# Reshaping a minibinder against a RelE/ParE family toxin

The starting design is a helical minibinder of 87 residues, modelled against a type II toxin-antitoxin system RelE/ParE family toxin from Niveispirillum sp. All structures and outcomes here are a computer model's estimates, not measurements.

Target sequence: MPITWTAEAIGDLQSIRLYIADFNPAAAEGMARRLLDAAEGLVLFPARGERVAGNRRRLSTVPPYSIYYMLEQEQVVILRVLHDRRDISAL

Starting binder: SIDYLLLKLFLSADKKTREKAAKALKKVAKEEGVDDKSKKTIKQAADAIEKKDRDALDKAAKELIKSKKGNKYFNEFFKYFEKLNRQ

In silico complex, binder last:
């Protein structure tokens, strides 16, 4: 399944990178890369994330962040990348 | 470099998002102190994103990453992109 990234999800990745980079630039790069790799895994295993609301799914393989996505007509749409404790109410 | 990977994500974005990213890159190219070579390379990256041209983006992004100002251009790009995305 091809992956489509929303503008919000791309912005979420950059915000996470910038937040961590204030402490440790190498850790920021590592976290962003792990989140990208986890999202790429959905190409082969699109139903891996748990169902959360409506057609949305949540992938939690890279704590403390979760990747929120949906399956739409043979594609994975990455909706948001949010901190598990800080951003729960945004969904 | 993660800058390159994040820029490459725009090839997997919808058309409106790619247009916003291209517009943001063109704003960076217009900033004071951007030399003519960097202006050309940044505009090539913008066009590549808009057209979903992977090879053109790879070439432009590698040249930007090699430049000593590449990180600055990437940070300015995201600032403009986030402003356009909020509108």
């Amino acid at each position: 399944m091809p992956i489509t990234w929303t503008a919000e999800a791309i912005g979420d990745l950059q915000s996470i990178r910038l937040y961590i980079a204030d402490f440790n630039p190498a850790a920021a790069e590592g976290m962003a890369r792990r989140l990208l790799d986890a999202a790429e895994g959905l190409v082969l295993f699109p139903a891996r994330g748990e169902r959360v609301a409506g057609n949305r799914r949540r992938l939690s393989t890279v704590p403390p962040y979760s990747i929120y996505y949906m399956l739409e007509q043979e594609q994975v749409v990455i909706l948001r990348v949010l901190h598990d404790r800080r951003d729960i109410s945004a969904l | 470099s993660i800058d390159y990977l994040l820029l490459k994500l725009f090839l997997s974005a919808d058309k409106k998002t790619r247009e916003k990213a291209a517009k943001a890159l063109k704003k960076v190219a217009k900033e004071e102190g951007v030399d003519d070579k960097s202006k050309k390379t940044i505009k090539q990256a913008a066009d590549a994103i808009e057209k979903k041209d992977r090879d053109a983006l790879d070439k432009a992004a590698k040249e930007l990453i090699k430049s000593k100002k590449g990180n600055k251009y990437f940070n300015e790009f995201f600032k403009y992109f986030e402003k356009l995305n909020r509108q």

The binder's first helix supplies much of the interface. Its I2 rests against target R17, E29 and A32, while D3 forms a salt bridge with target R17. Binder L5, L6, L9 and F10 cover a hydrophobic patch made of target W5, I10, L13 and L36, and S12 makes a backbone hydrogen bond with the target strand at W5.

From the second helix, binder T17 meets target A7. From the fifth, F78 lies on target I10 and Q14, and F81 on target A7. Each mutant is built from and compared with the current lead, initially this design.

## I to R at position 2, E to T at 82, N to I at 85

Where is this mutant predicted to land relative to the current lead? Below it.

Arginine at 2 keeps none of isoleucine's contacts, perhaps because its charge sits poorly beside target R17. In the fifth helix, T82 gives up a faint contact with target G11, while I85 settles on target A7. The loss at position 2 is the likeliest cause, though it is not tested alone.

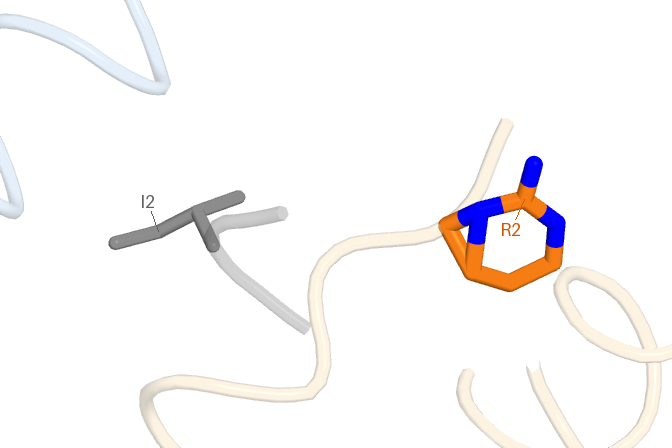
I to R at position 2, with the old binder overlaid on the new pose; close-ups show old side chains gray, new ones orange and target residues blue, though none is near enough here. Dashes in these pictures mark polar contacts in a single prediction; the text goes by what most predictions agree on, which may be fewer bonds.

## F to D at position 74, E to Q at 82, N to F at 85

Is this mutant expected to out-bind the current lead? No, it falls far short.

Binder F74 brushes target Q14 and R17, but aspartate makes no lasting contact, and neither does Q82. Although F85 leans on target A7, binder I2 loses its packing at the other end of the site, suggesting that the changes disturb how the whole binder sits.

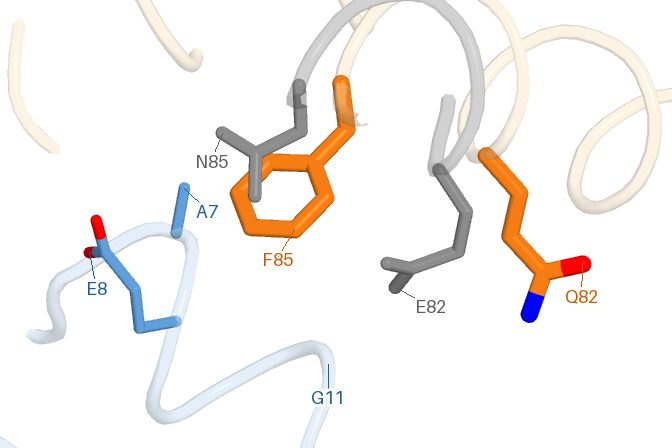
N to F at position 85 and E to Q at 82, with target A7, E8 and G11.

## S to R at position 1, F to R at 10

Does predicted binding increase, decrease or stay unchanged? It decreases sharply.

Binder S1 only grazes target E29, whereas F10 presses on target I10. The mutant cannot be placed reliably, so its contacts are unknown. A charge replacing a ring on the hydrophobic patch is a plausible cause.

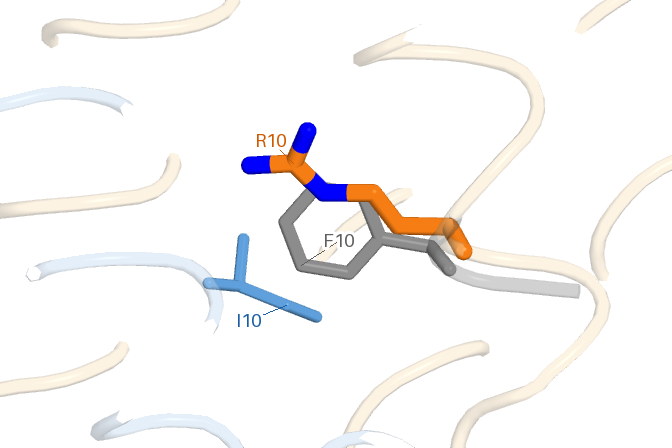
F to R at position 10, with target I10.

## S to M at position 1, A to L at 13, N to F at 71

Where does the model place this mutant against the current lead? Below it.

Binder M1 skims target R33 instead of E29. In the loop after the first helix, L13 reaches target T6 and I10, and F71 finds target R17 and L18. However, binder S12 loses its backbone-to-backbone bond with target W5, and T17 leaves target A7. The added bulk may cost more in fit than it gains in packing.

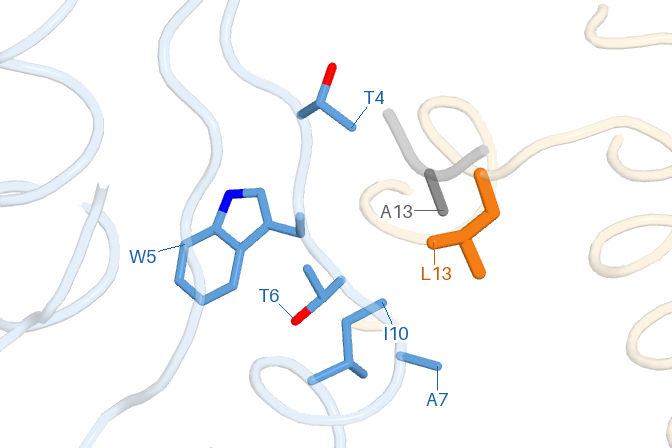
A to L at position 13, with target T4, W5, T6, A7 and I10.

## L to I at position 6, S to K at 12, A to I at 45

Can this mutant beat the current lead in predicted binding? Yes, and it becomes the current lead, carrying all three changes forward.

Binder K12 keeps the backbone bond to target W5, lays its long side chain against that residue and forms a salt bridge with target E40. I6 trades leucine's packing on target L13 for lighter contacts, and I45, in the third helix, stays off the target. Lysine offers the clearest explanation, but its share cannot be separated.

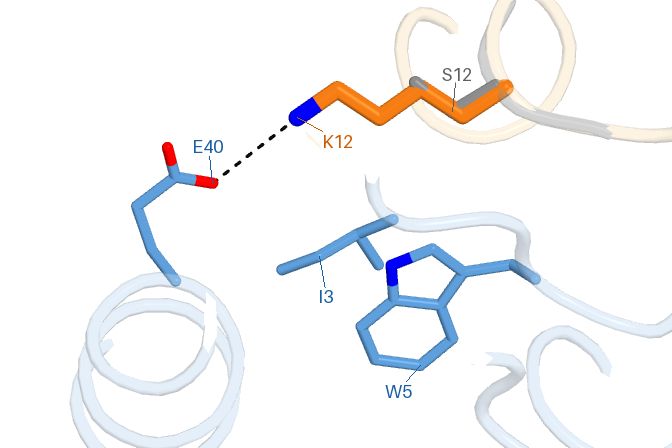
S to K at position 12, with target I3, W5 and E40.

## K to R at position 8, I to L at 65

Is binding predicted to rise, fall or hold steady? It holds about steady, and neither change is kept.

Both are conservative swaps, in the first and fourth helices, and neither position engages the target before or after.

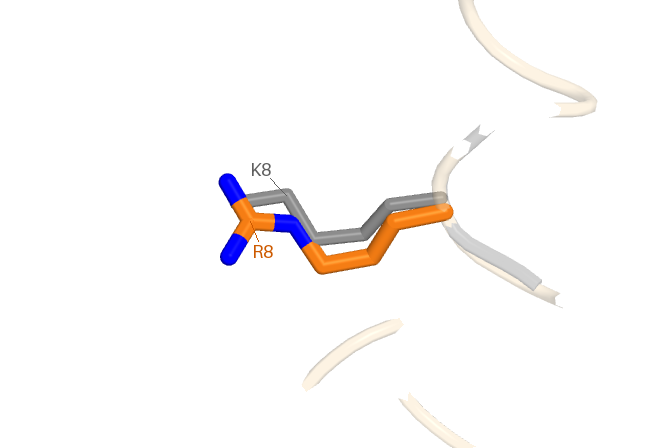
K to R at position 8, with no target residue near enough to draw.

## K to G at position 52, F to Q at 74

Where does this mutant stand in the predictions beside the current lead? Below it.

Loop position 52 is away from the target with either residue. Q74 still brushes target R17 but loses the ring's light contact with target Q14. Like the aspartate mutant, this hints that position 74 prefers a hydrophobic ring, although glycine could also loosen the loop.

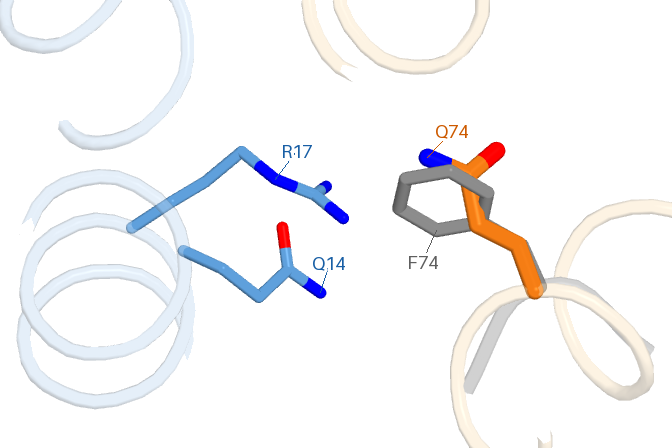
F to Q at position 74, with target Q14 and R17.

## K to Y at position 12, F to Y at 78

Does the model expect this mutant to out-bind the current lead? No, it falls short.

Binder Y12 retains the backbone bond and reaches target I3, but gives up the packing on target W5 and the salt bridge to E40. Y78 hydrogen-bonds to the backbone of target G11 while leaving target I10, and F81 comes off target A7. The new contacts apparently do not repay these losses.

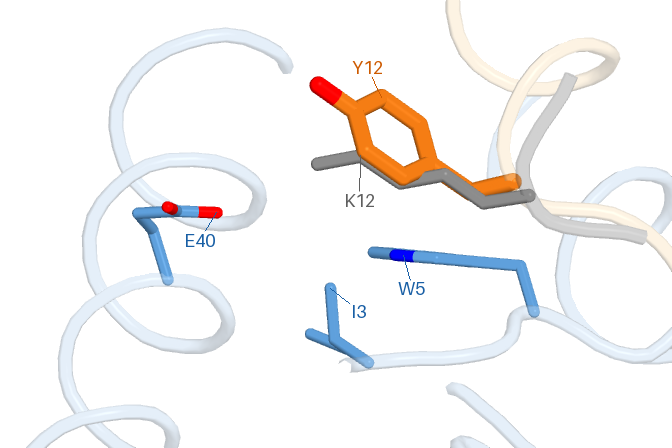
K to Y at position 12, with target I3, W5 and E40.

## I to E at position 2, F to G at 81

Is the predicted effect on binding an increase, a decrease or neither? A large decrease.

Binder E2 leaves target R17 and hydrogen-bonds to the target backbone at G30, M31 and R33. Glycine at 81 removes the ring that covers target A7, and F78 slips off target I10. Lost hydrophobic packing probably outweighs the polar bonds, and glycine may also weaken the helix.

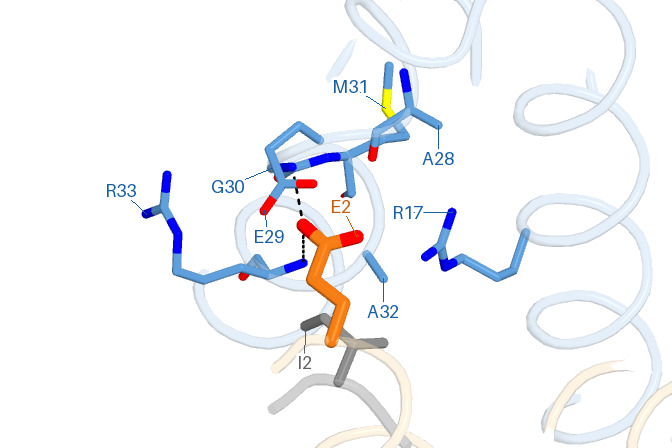
I to E at position 2, with target R17 and A28 through R33.

## I to S at position 2, F to I at 10, N to Y at 75

Where is this mutant expected to fall relative to the current lead? Far below it.

Binder S2 hydrogen-bonds to target R17 and E29 but no longer covers A32. The smaller isoleucine at 10 still meets target I10, while Y75 loses asparagine's faint contacts with target Q14 and L18. Binder K12 also parts from target W5, and F78 from target I10, suggesting a poorer fit across the site.

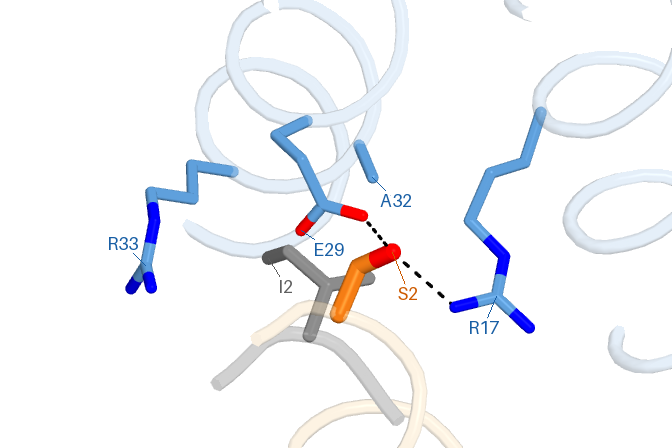
I to S at position 2, with target R17, E29, A32 and R33.

## L to D at position 5, L to Y at 9

Can this mutant bind more tightly than the current lead in the model? No, it trails by a wide margin.

Both leucines sit on target L36, and L9 also touches target W5 and I10. No dependable placement emerges for the mutant. A charge and a bulkier, polar-tipped ring probably suit this hydrophobic center badly.

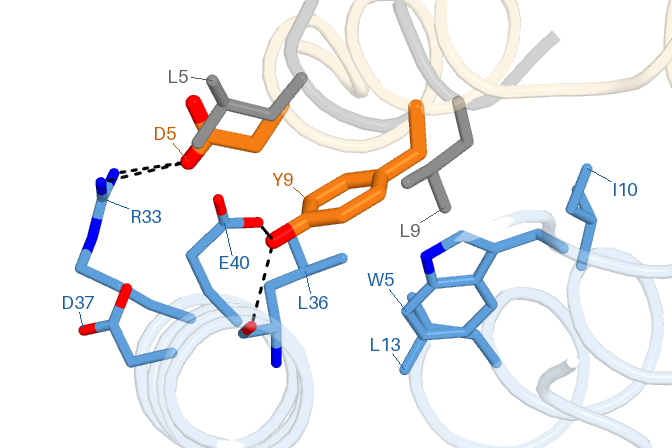
L to Y at position 9 and L to D at 5, with target residues including W5, I10, L13 and L36.

## D to P at position 3, E to K at 82

Does computed binding go up, go down or stay level? It goes up, and the mutant becomes the current lead with both changes.

Binder P3 surrenders the salt bridge to target R17 and only skims R17 and E29, but proline is often comfortable in a helix's first turn. K82 replaces a faint contact with target G11 by a hydrogen bond to target S15. Binder N75 now bonds to target Q14, and I6 settles on target L13. Either change could be responsible.

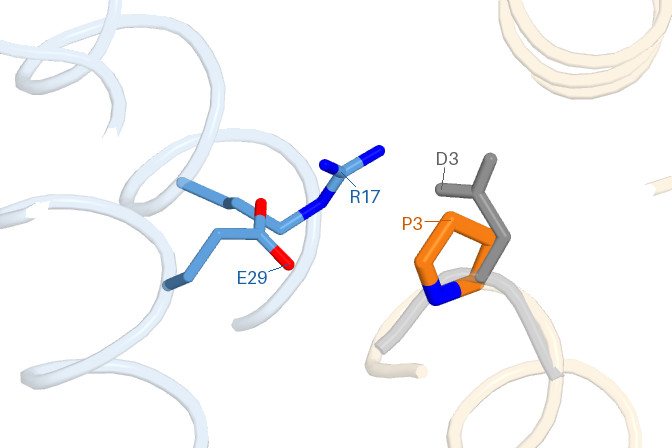
D to P at position 3, with target R17 and E29.

## L to M at position 5, L to K at 9, N to Q at 85

Where do the predictions put this mutant relative to the current lead? Far below it.

Binder M5 and K9 touch the same target residues as the leucines, and Q85 rests on target A7. Yet K12 loses its packing on target W5 and its salt bridge to E40. Lysine at 9 probably pays for bringing a charge into hydrophobic surroundings, even with the same neighbors.

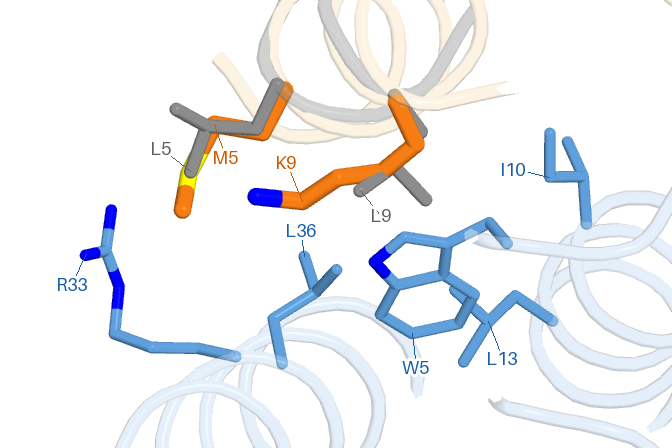
L to K at position 9 and L to M at 5, with target W5, I10, L13, R33 and L36.

## D to S at position 47, I to L at 65

Is this mutant predicted to out-bind the current lead? No, it roughly ties, and neither change is kept.

These positions, in the third and fourth helices, make no lasting target contact in either form. Leucine at 65 again appears to be tolerated.

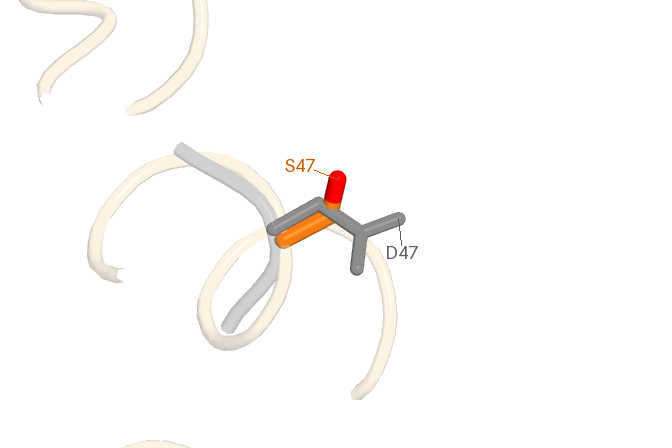
D to S at position 47, with no target residue near enough to draw.

## K to R at position 16, I to L at 42

Is modelled binding increased, decreased or unchanged? It is essentially unchanged, so the current lead stays.

The swaps preserve a positive charge in the second helix and a hydrophobic side chain in the third, and neither position engages the target before or after.

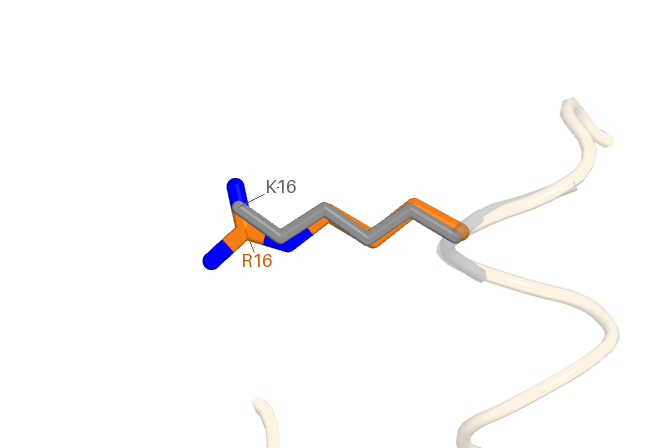
K to R at position 16, with no target residue near enough to draw.

## L to W at position 9, K to Y at 12, A to F at 13

Where does this mutant's predicted binding land against the current lead's? Far below it.

Three large rings replace binder residues clustered around target W5, and the model finds no trustworthy arrangement. Crowding is a reasonable guess, along with removal of the charge that pairs with target E40.

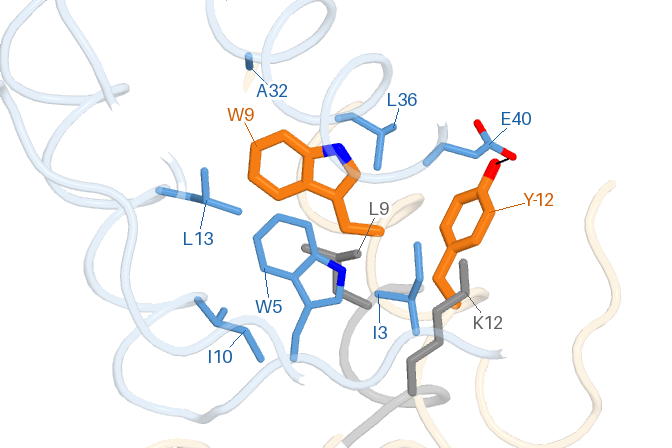
L to W at position 9 and K to Y at 12, with target residues including W5, I10, L36 and E40.

## The resulting design

The best design carries D to P at position 3, L to I at 6, S to K at 12, A to I at 45 and E to K at 82. It is predicted to bind far better than the starting design, with a confidently modelled interface.

Final binder: SIPYLILKLFLKADKKTREKAAKALKKVAKEEGVDDKSKKTIKQIADAIEKKDRDALDKAAKELIKSKKGNKYFNEFFKYFKKLNRQ

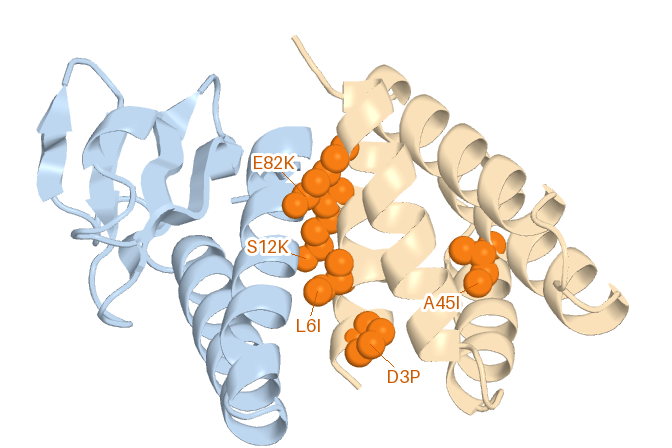
The whole final complex, with the target pale blue, the binder pale orange and side chains that differ from the start as orange spheres.

## What this target wants from a binder

The predictions favor a first helix with aliphatic side chains at binder positions 2, 5, 6 and 9, covering target A32, L36, L13 and W5. They also favor phenylalanines at 10, 74, 78 and 81, against target I10, Q14 and A7. Around this core, they favor lysine at 12 to reach target W5 and E40, and hydrogen bonds from N75 and K82 to target Q14 and S15. The salt bridge from position 3 appears dispensable.

Every mutant with a charged or polar replacement at 2, 5, 9, 10 or 74 is predicted to bind worse, as is every one with added bulk at 9 or 13. Conservative swaps away from the interface make little predicted difference. Because the changes always come in groups, these preferences are inferences, but they point toward preserving the hydrophobic center and the backbone bond to target W5 while adding polar contacts at the rim.